# Shaping an antibody Fv against Drosophila Diedel

The starting design was an antibody Fv of 230 residues, directed at the protein Diedel from Drosophila melanogaster.

Target sequence: ECCTSRELVEFKMDRGDCEAVRAIENYPNGCEVTICADGVAQLGAYCGQGSCNIFGCNCDGGCLSGDWSQEFVRRNQQYGIQIIKVTRLPF

Starting design: VH: QVELVQSGAEVKKPGESLKISCKGSGYDFAKEHIGWVRQAPGKGLEWMGIIDPEESMIRYSPSFQGQVTISADKSISTAYLQWSSLKASDTAMYYCATTGNNKYYFNYWGQGTLVTVSS VL: DIALTQPASVSGSPGQSITISCTGTSSDVGYLEYVSWYQQHPGKAPKLMIYDDSNRPSGVSNRFSGSKSGNTASLTISGLQAEDEADYYCSSPGDVLRPIVFGGGTKLTVL

Co-folded model of the target and the binder:
């Protein structure tokens, strides 16, 4: 199993700034962030629960799981996330 | 015992093609990844890329993407590094080396293949 | 872009201990993880001496030890011997584009 997929989420926030959800500004009044399936900003090279091989496969504990951008919205309800565009990216 | 045996030294001219080999023995060849490392004369080690022979997955260093082709034939336990058109700057020692599936270091190394490209 | 910086050379006398450093220039904390060290004698293939920061492969003398503090890894060789004269390279996982990064190498001279 390979954990190489990620999602680029472009969105607006009713409250807070992009940095509050580890996103960057992509235009005035817009944010973007790359997330794993658990709806959390990608911090490592791959979306594995643990370490992966060089290709992003055989990850310890398998892949992070969840409903991607929907999970991102649920986790960040206090900020009023409004999705503009979601792009599923292979690595 | 694990052993990687590389093909012999090559003397070539610019523009010629070349394919060098790395034959593994003493382990399950398909289960280990094979990396290629370049060392120009008097210089340090440079990672070129790596192949998973079982899944046929390849990753190239950006510095070598499009410059070489890495391949393997697991039926004969052999990995390859190939140029379609050699340059004088390709003169170097080339090592193959193994790493474990989830490891980012090379535990066994071939003896090296010296490639000399001169006009 | 991730780089590993090593001193170009170090020297010591037989019986002394020496340390070779390897400093990461990554912008991310923790990119200098799982450091490995290789020894290379002239005309020979590199040999793995240390992996996962401090572990020795079977057959490597306990005179070789690895450690890491912050973004700097260290290879320490105690009881220097003439055969330790070689080039030493550190290596660390990089990013997805460069998953294996080598330092520039350190020439050890035993005087």
């Amino acid at each position: 199993e390979c954990c190489t997929s990620r999602e680029l989420v472009e969105f607006k926030m009713d409250r807070g700034d992009c940095e509050a959800v580890r996103a960057i500004e992509n235009y005035p009044n817009g944010c973007e962030v790359t997330i794993c399936a658990d709806g959390v900003a990608q911090l490592g090279a791959y979306c594995g629960q643990g370490s992966c091989n060089i290709f992003g496969c055989n990850c310890d504990g398998g892949c992070l799981s969840g409903d991607w951008s929907q999970e991102f919205v649920r986790r960040n309800q206090q900020y009023g996330i409004q999705i503009i565009k979601v792009t599923r990216l292979p690595f | 015992q694990v052993e990687l045996v590389q093909s012999g030294a090559e003397v070539k001219k610019p523009g010629e093609s070349l394919k060098i080999s790395c034959k593994g023995s003493g382990y399950d060849f398909a289960k280990e990844h094979i990396g290629w490392v370049r060392q120009a004369p008097g210089k340090g080690l440079e990672w070129m890329g790596i192949i998973d022979p079982e899944e046929s997955m390849i990753r190239y260093s950006p510095s070598f993407q499009g410059q070489v082709t890495i391949s393997a034939d697991k039926s004969i336990s052999t990995a390859y590094l190939q140029w379609s058109s050699l340059k004088a700057s390709d003169t170097a020692m080339y090592y193959c080396a193994t790493t474990g599936n989830n490891k980012y270091y090379f535990n066994y190394w071939g003896q090296g293949t010296l490639v000399t490209v001169s006009s | 872009d991730i780089a590993l910086t090593q001193p170009a050379s170090v020297s010591g006398s037989p019986g002394q201990s020496i340390t070779i450093s390897c400093t990461g220039t990554s912008s991310d904390v923790g990119y200098l993880e799982y450091v490995s060290w290789y020894q290379q004698h002239p005309g020979k293939a590199p040999k793995l001496m240390i992996y996962d920061d401090s572990n020795r492969p079977s057959g490597v003398s306990n005179r070789f030890s690895g450690s890491k503090s912050g973004n700097t890894a260290s290879l320490t060789i105690s009881g220097l011997q003439a055969e330790d004269e070689a080039d030493y390279y550190c290596s660390s996982p990089g990013d997805v584009l460069r998953p294996i990064v080598f330092g520039g190498g350190t020439k050890l001279t035993v005087l």

All structures and effects on binding described here were computed predictions, plausible but unmeasured. Residues are numbered sequentially along each chain, not by an antibody convention.

The Fv sat over a target loop bearing Asn53, Ile54 and Phe55. Heavy-chain His33 and CDR-H2 gathered around target Phe55, while CDR-H3 hydrogen-bonded to the neighbouring residues. From the light chain, CDR-L3 met target Ile54, Ala45, Tyr46 and Phe91. This design served as the first reference, the one each round modified and was judged against until it was replaced.

## Round 1. Heavy-chain Ile50Val/Arg59His/Asn102Arg/Tyr104Leu

In CDR-H2, Ile50 touched target Ile54 and Phe55, and Arg59 hydrogen-bonded to target Tyr46. In CDR-H3, Asn102 and Tyr104 bonded to the target backbone. With all four changes applied, predicted binding stayed flat.

The pose shifted, and Arg102 formed a salt bridge with target Asp60, but His59 and Leu104 lacked their predecessors' hydrogen bonds. Gains and losses may have cancelled, and the reference stood.

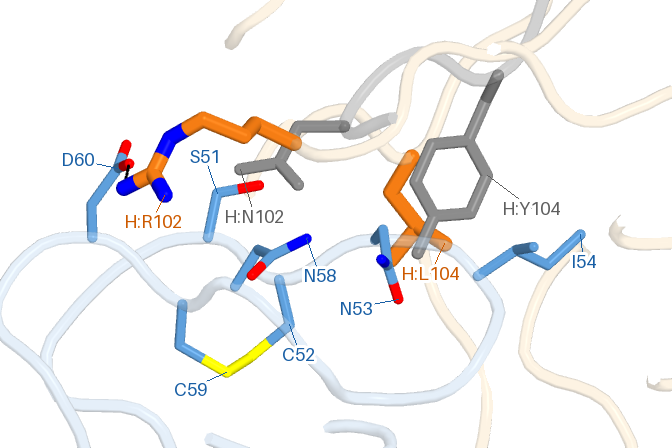
Heavy-chain Asn102Arg/Tyr104Leu, with old side chains in gray, new ones in orange, and target residues including Asn53, Ile54, Asn58 and Asp60 in blue. Only one of the repeated predictions is pictured each time, with dashes for its possible hydrogen bonds; some don't hold up in repeat predictions, and the text doesn't count them.

## Round 2. Light-chain Val96Pro

Val96 in CDR-L3 rested against target Ala45, Tyr46 and Phe91. Proline left the modelled binder no more or less sticky, and was not kept.

In a shifted pose, its ring held those partners and reached target Arg6, while heavy-chain Tyr104 let go of target Asn53. Either small nonpolar residue apparently suited this patch.

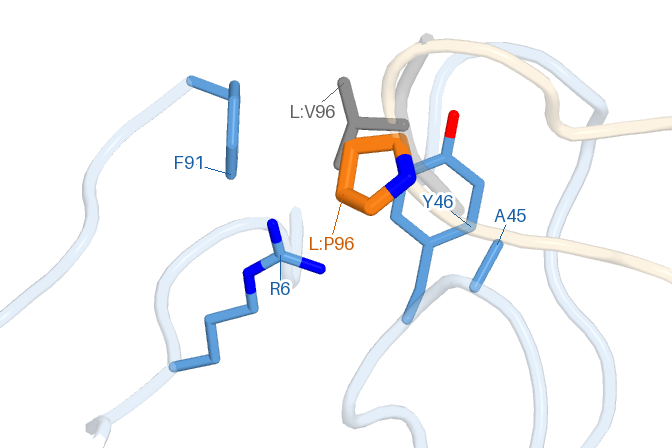
Light-chain Val96Pro beside target Arg6, Ala45, Tyr46 and Phe91, with the old binder laid onto the new pose.

## Round 3. Heavy-chain Met57Thr

Met57 in CDR-H2 lay against target Phe55 and Cys57. When threonine was introduced, the predicted verdict was impairment, so methionine stayed.

The variant could not be placed reliably on the target. A short, branched, polar side chain probably covered the phenylalanine ring less well than flexible methionine.

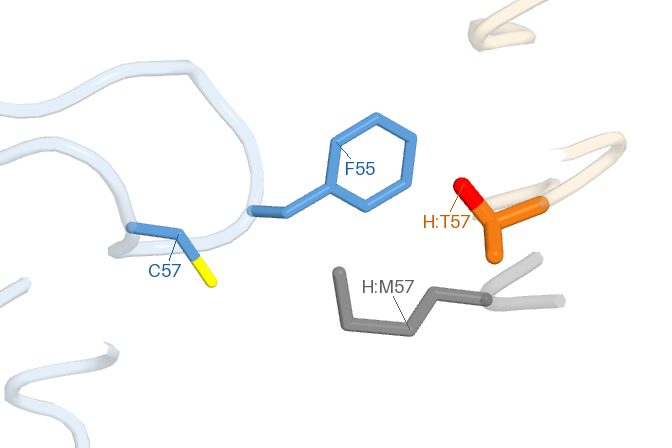
Heavy-chain Met57Thr with target Phe55 and Cys57.

## Round 4. Heavy-chain Met57Leu/Asn102Glu

Met57, the partner of target Phe55 and Cys57, changed together with Asn102, which touched target Asn53 and bonded to the backbone of target Asn58. The computed interaction suffered, and the pair was discarded.

No dependable pose emerged. Glutamate may have been repelled by nearby target Asp60, although this round alone could not separate the two changes.

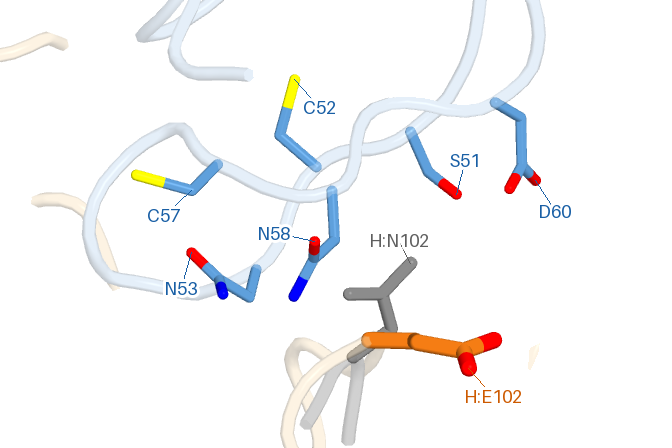
Heavy-chain Asn102Glu with target Asn53, Asn58 and Asp60.

## Round 5. Heavy-chain Arg59Tyr

Arg59 hydrogen-bonded to target Tyr46 and leaned on target Phe55. With tyrosine there, predicted binding held steady versus the reference, which remained in place.

The pose moved, and Tyr59 kept only the Phe55 contact, as histidine had. The hydrogen bond therefore seemed dispensable.

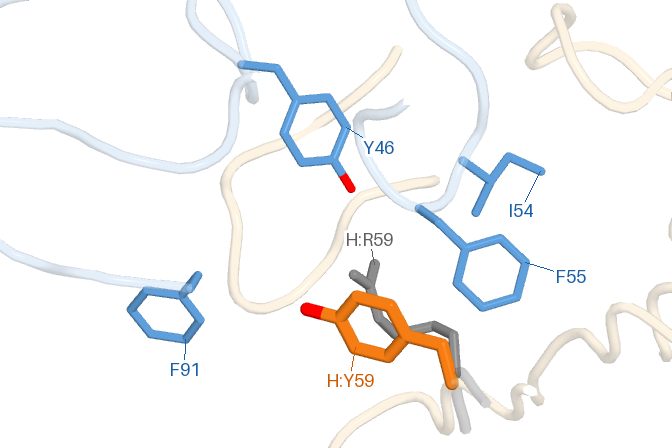
Heavy-chain Arg59Tyr among target Tyr46, Ile54, Phe55 and Phe91.

## Round 6. Heavy-chain Met57Leu/Asn102Arg

Leucine again replaced Met57 beside target Phe55 and Cys57, while arginine replaced Asn102 beside target Asn53 and Asn58. The prediction was no change in binding, and neither was adopted.

Leu57 still covered target Phe55. Arg102 preserved the backbone bond to target Asn58 and touched target Asp60. Since only position 102 differed from round 4, glutamate was the likely liability there, plausibly through its negative charge.

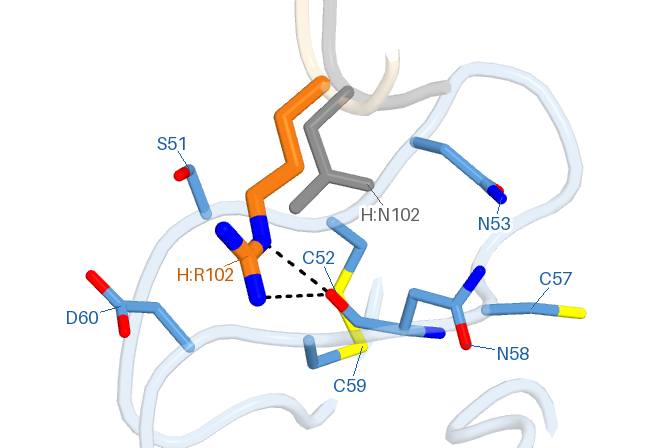
Heavy-chain Asn102Arg near target Asn53, Asn58 and Asp60.

## Round 7. Heavy-chain Glu32Tyr with light-chain Pro57Ala/Arg98Asn/Pro99Leu

Of these residues, only light-chain Pro99 in CDR-L3 touched the target consistently, at Ile54. With the set applied, predicted binding went down, and the reference was retained.

The complex was too uncertain for contacts to explain the loss. Removing prolines can loosen loops, but no single change could be blamed.

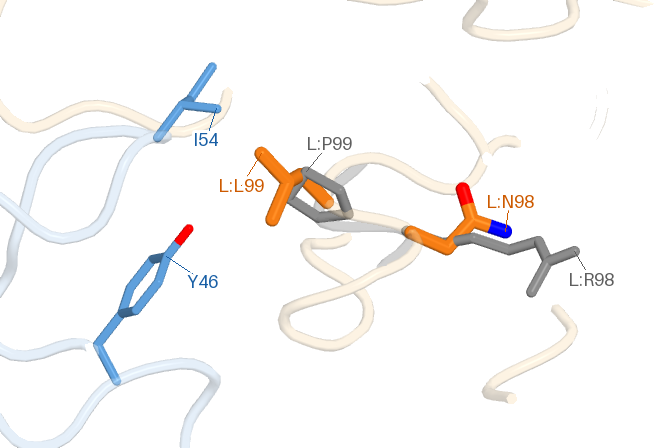
Light-chain Arg98Asn/Pro99Leu with target Tyr46 and Ile54, the old binder laid onto the new pose.

## Round 8. Heavy-chain Asn102Arg with light-chain Val96Pro

Asn102 met target Asn53 and Asn58, while Val96 met target Ala45, Tyr46 and Phe91. Together the changes made the binder neither more nor less sticky in the prediction, and were set aside.

Arg102 paired with target Asp60, and Pro96 touched target Ala45 and Phe91. Heavy-chain Tyr104, however, lost its bonds to the target backbone, perhaps offsetting the salt bridge.

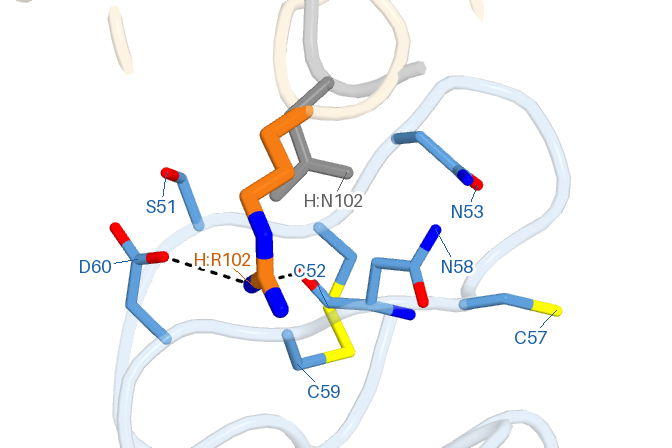
Heavy-chain Asn102Arg alongside target Asn53, Asn58 and Asp60.

## Round 9. Heavy-chain Tyr104Val

Tyr104 bonded to the backbone of target Cys52 and Asn53 and lay against Asn53 and Ile54. When valine was introduced, the computed verdict was no change, and tyrosine stayed.

Val104 touched only target Asn53. Its heavy-chain neighbours may have compensated, since Phe106 reached target Ile54 and the Asn101 backbone bonded to target Asn53 and Asn58.

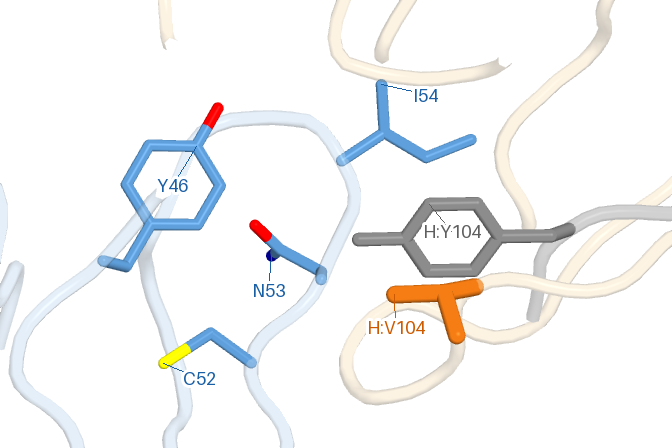
Heavy-chain Tyr104Val with target Tyr46, Cys52, Asn53 and Ile54.

## Round 10. Light-chain Tyr31Val/Glu33Asn/Pro93Phe/Pro99Leu

Tyr31 and Glu33 in CDR-L1 and Pro93 in CDR-L3 had no lasting target contact, whereas Pro99 touched target Ile54. The predicted interaction benefited, and this variant became the reference.

Phe93 settled against target Ala45, Tyr46 and Ile54, while the other new side chains made no stable contact. Nearby, light-chain Asp95 gained target Gly44 and Ala45, and light-chain Val96 released target Ala45 and Phe91. An aromatic ring bridging two nonpolar stretches of the target was an attractive explanation, but Pro93Phe was never tested alone.

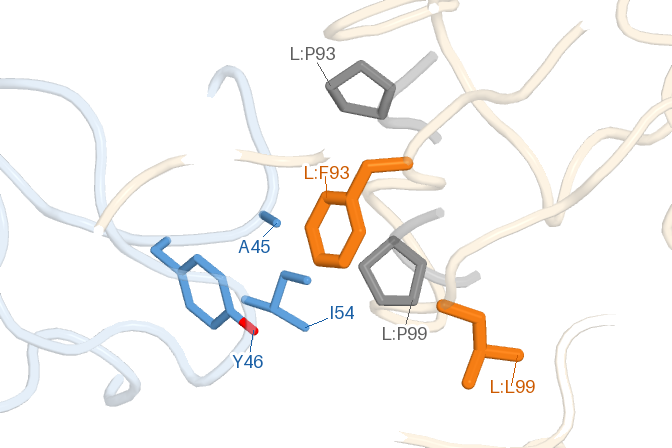
Light-chain Pro93Phe/Pro99Leu with target Ala45, Tyr46 and Ile54.

## Round 11. Heavy-chain His33Tyr/Asn102Arg with light-chain Asp95Gly/Arg98Asn

In the new reference, His33 touched target Phe55, and Asn102 bonded to the backbone of target Asn53 and Asn58. Asp95 met target Gly44 and Ala45, and Arg98 bonded to the backbone of target Thr4 and Ala45. Predicted binding deteriorated versus the reference, and the changes were dropped.

In a shifted pose, Tyr33 gained a hydrogen bond to target Asn53, but Arg102 merely grazed that residue. Gly95 lost contact, and Asn98 retained only target Tyr46. The lost backbone bonds may have outweighed the gains.

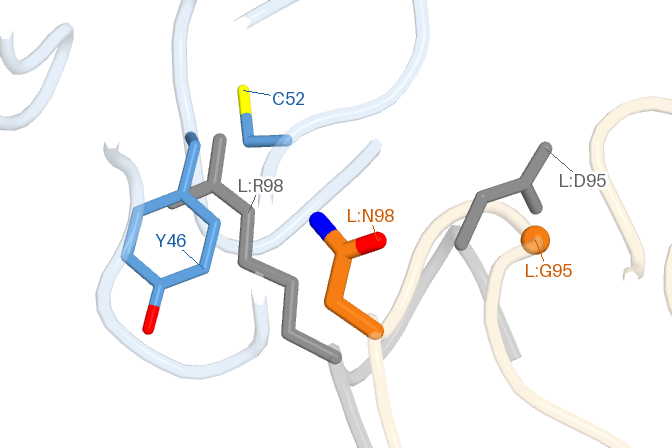
Light-chain Asp95Gly/Arg98Asn with target Tyr46 and Cys52, the old binder laid onto the new pose.

## Round 12. Heavy-chain Tyr104Phe

Tyr104 lay along target Cys52, Asn53 and Ile54 and hydrogen-bonded to the backbone there. Removing its hydroxyl brought no change in predicted binding, and the reference stood.

Phe104 lost the hydrogen bonds but covered the same residues, suggesting that the ring mattered more than the hydroxyl.

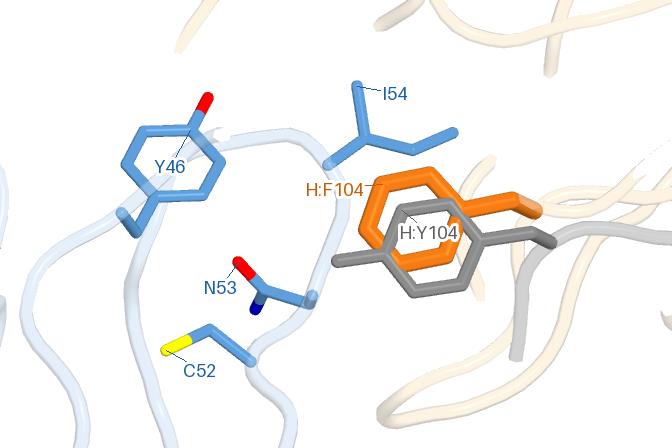
Heavy-chain Tyr104Phe beside target Tyr46, Cys52, Asn53 and Ile54.

## Round 13. Heavy-chain Arg59Ile/Thr99Trp/Asn102Gln with light-chain Asp95Phe

Arg59 bonded to target Tyr46 and the backbone of target Ile54, a residue that Thr99 only brushed. Asn102 held the target backbone at Asn53 and Asn58, and Asp95 met target Gly44 and Ala45. With these changes applied, expected binding went down, and none was kept.

Ile59 made only nonpolar contacts, Trp99 gained nothing, and Gln102 bonded to target Asn58 and Asp60. Phe95 touched target Ala45, which light-chain Phe93 lost. Added bulk may have disturbed the fit, though the cause was not isolated.

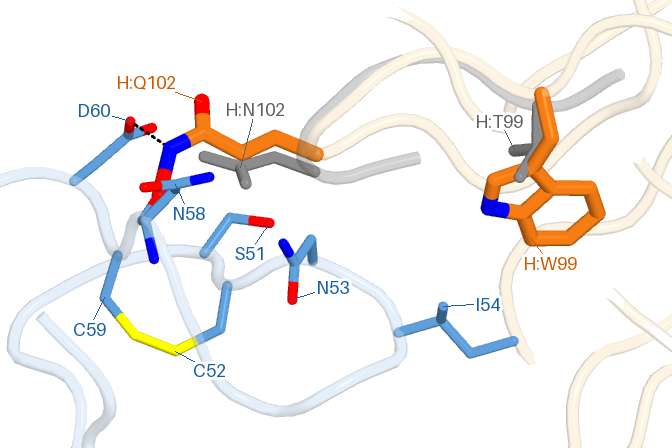
Heavy-chain Thr99Trp/Asn102Gln with target Asn53, Ile54, Asn58 and Asp60.

## Round 14. Heavy-chain Tyr104Val

Valine again replaced the ring lying along target Cys52, Asn53 and Ile54, now with the altered light chain present. It rendered the modelled binder less sticky, so tyrosine remained.

Val104 touched target Asn53 and Ile54 but lost Cys52 and the backbone bonds, and heavy-chain Asn102 also loosened its hold. Unlike in round 9, heavy-chain Phe106 gained no evident contact. Tolerance of a small residue apparently depended on the surrounding loops.

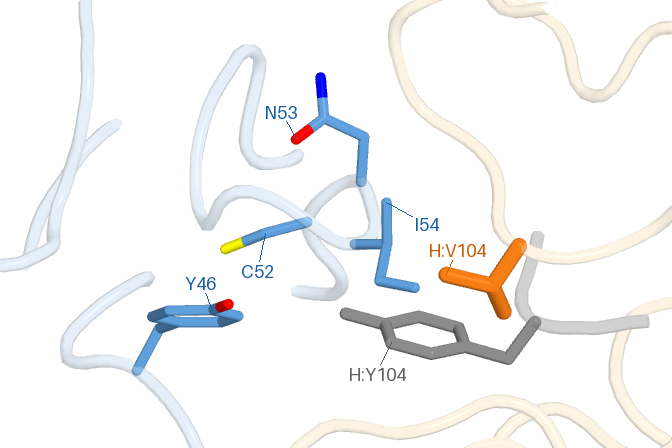
Heavy-chain Tyr104Val near target Tyr46, Cys52, Asn53 and Ile54.

## Round 15. Heavy-chain Asn102Tyr with light-chain Val96Pro

Asn102 touched target Cys52 and bonded to the backbone of target Asn53 and Asn58, while Val96 now only skimmed target Arg6. When the pair was introduced, the predicted verdict was improvement, and both changes entered the reference.

Tyr102 spread across target Ser51, Cys52 and Asn53 while preserving the bond to Asn58, and Pro96 pressed against target Arg6. The pose shifted, bringing light-chain Val31 into a backbone-to-backbone bond with target Gly44 and costing heavy-chain Arg59 its hydrogen bonds. Tyrosine's broad, bond-forming side chain probably helped. Proline had been neutral in round 2, but in a different light chain, so its share remained open.

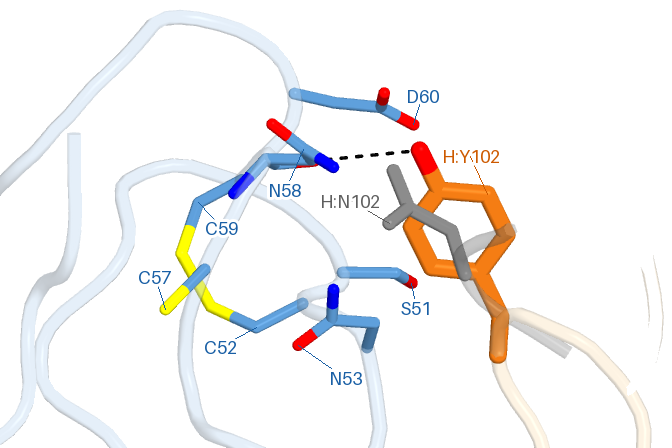
Heavy-chain Asn102Tyr with target Ser51, Cys52, Asn53, Asn58 and Asp60.

## Round 16. Heavy-chain Thr99Trp with light-chain Leu32Thr

Thr99 in CDR-H3 scarcely reached target Ile54, while Leu32 in CDR-L1 rested on target Thr34 and Gln42. The computed interaction suffered severely, and both changes were discarded.

No trustworthy pose was obtained. Tryptophan, also present in round 13, may have crowded the base of CDR-H3, and threonine may have removed useful light-chain packing.

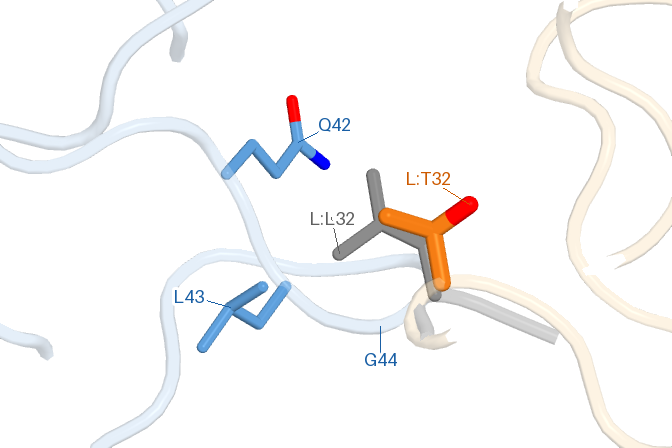
Light-chain Leu32Thr with target Gln42, Leu43 and Gly44, the old binder laid onto the new pose.

## Round 17. Light-chain Gly30Arg

Gly30 in CDR-L1 had no persistent target partner. With arginine there, predicted binding held steady, and the reference was unchanged.

Arg30 bonded to the backbone of target Ala23 and touched target Ile24. As the pose moved, however, light-chain Val31 lost its bond to target Gly44, and light-chain Leu32 left target Thr34. The loop seemed to have traded one foothold for another.

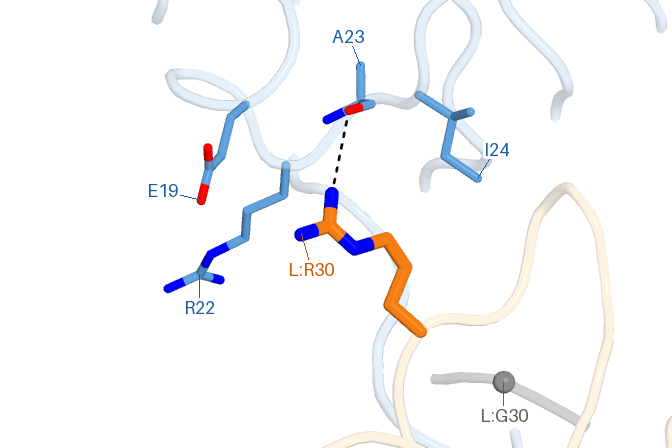
Light-chain Gly30Arg with target Glu19, Arg22, Ala23 and Ile24.

## Round 18. Heavy-chain Lys103Asp

Lys103, between the CDR-H3 tyrosines at 102 and 104, made only glancing contact with target Ile54. Aspartate gave a slightly better predicted binder and was carried forward.

Asp103 was just as marginal to the interface, and light-chain Tyr34 and Gly94 lost contacts with target Ala45 and Arg6, respectively. The contacts did not explain the small gain.

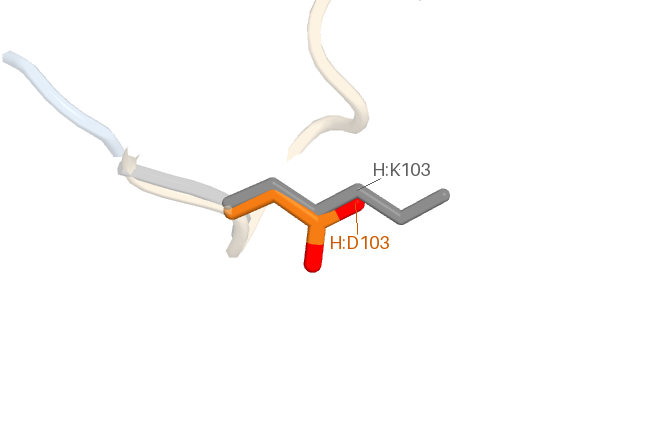
Heavy-chain Lys103Asp, with no target residue close enough to be drawn.

## The final design and what the target favored

The round 18 variant was the best overall, with predicted binding far better than at the start, although its modelled interface was only moderately certain. It carried heavy-chain Asn102Tyr/Lys103Asp and light-chain Tyr31Val/Glu33Asn/Pro93Phe/Val96Pro/Pro99Leu.

Final design: VH: QVELVQSGAEVKKPGESLKISCKGSGYDFAKEHIGWVRQAPGKGLEWMGIIDPEESMIRYSPSFQGQVTISADKSISTAYLQWSSLKASDTAMYYCATTGNYDYYFNYWGQGTLVTVSS VL: DIALTQPASVSGSPGQSITISCTGTSSDVGVLNYVSWYQQHPGKAPKLMIYDDSNRPSGVSNRFSGSKSGNTASLTISGLQAEDEADYYCSSFGDPLRLIVFGGGTKLTVL

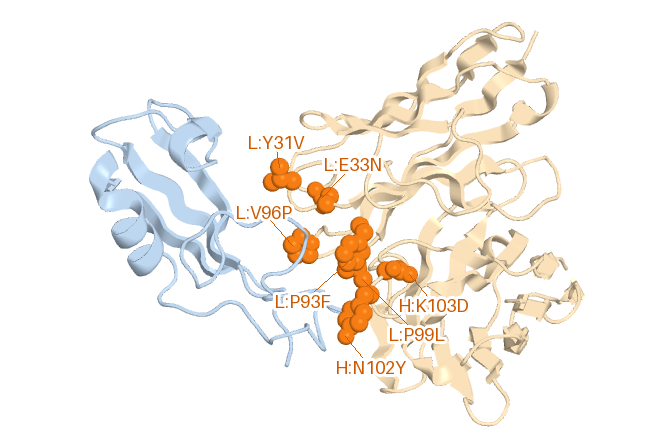
The whole final complex, with the target in pale blue, the binder in pale orange, and side chains that differ from the start as orange spheres.

The predictions favored enclosing target Ile54 and Phe55. Heavy-chain His33 and Ile50 touched both, and heavy-chain Asp52, Met57 and Arg59 completed the wall around Phe55. Position 57 appeared to need a sizeable nonpolar side chain, methionine or leucine, whereas position 59 was more forgiving.

Around this core, the predictions favored designs with aromatic rings: light-chain Phe93 across target Ala45, Tyr46 and Ile54, heavy-chain Tyr102 against target Ser51 and Cys52 with bonds to Asn58 and Asp60, and tyrosine or phenylalanine at heavy-chain 104. The first two arrived with other changes, so their individual worth remained an inference. Light-chain Val31, Leu32 and Tyr34 extended the interface over target Thr34 and Gln42 to Gly44, and aspartate was slightly preferred to lysine at heavy-chain 103.

In the heavy chain, the predictions argued against threonine at 57, glutamate at 102 near target Asp60, and valine at 104 once the light chain had been remodelled. Heavy-chain Trp99 and light-chain Thr32 were suspect, though neither was tested alone. A new salt bridge or peripheral hydrogen bond brought no predicted gain when existing contacts were lost along the way.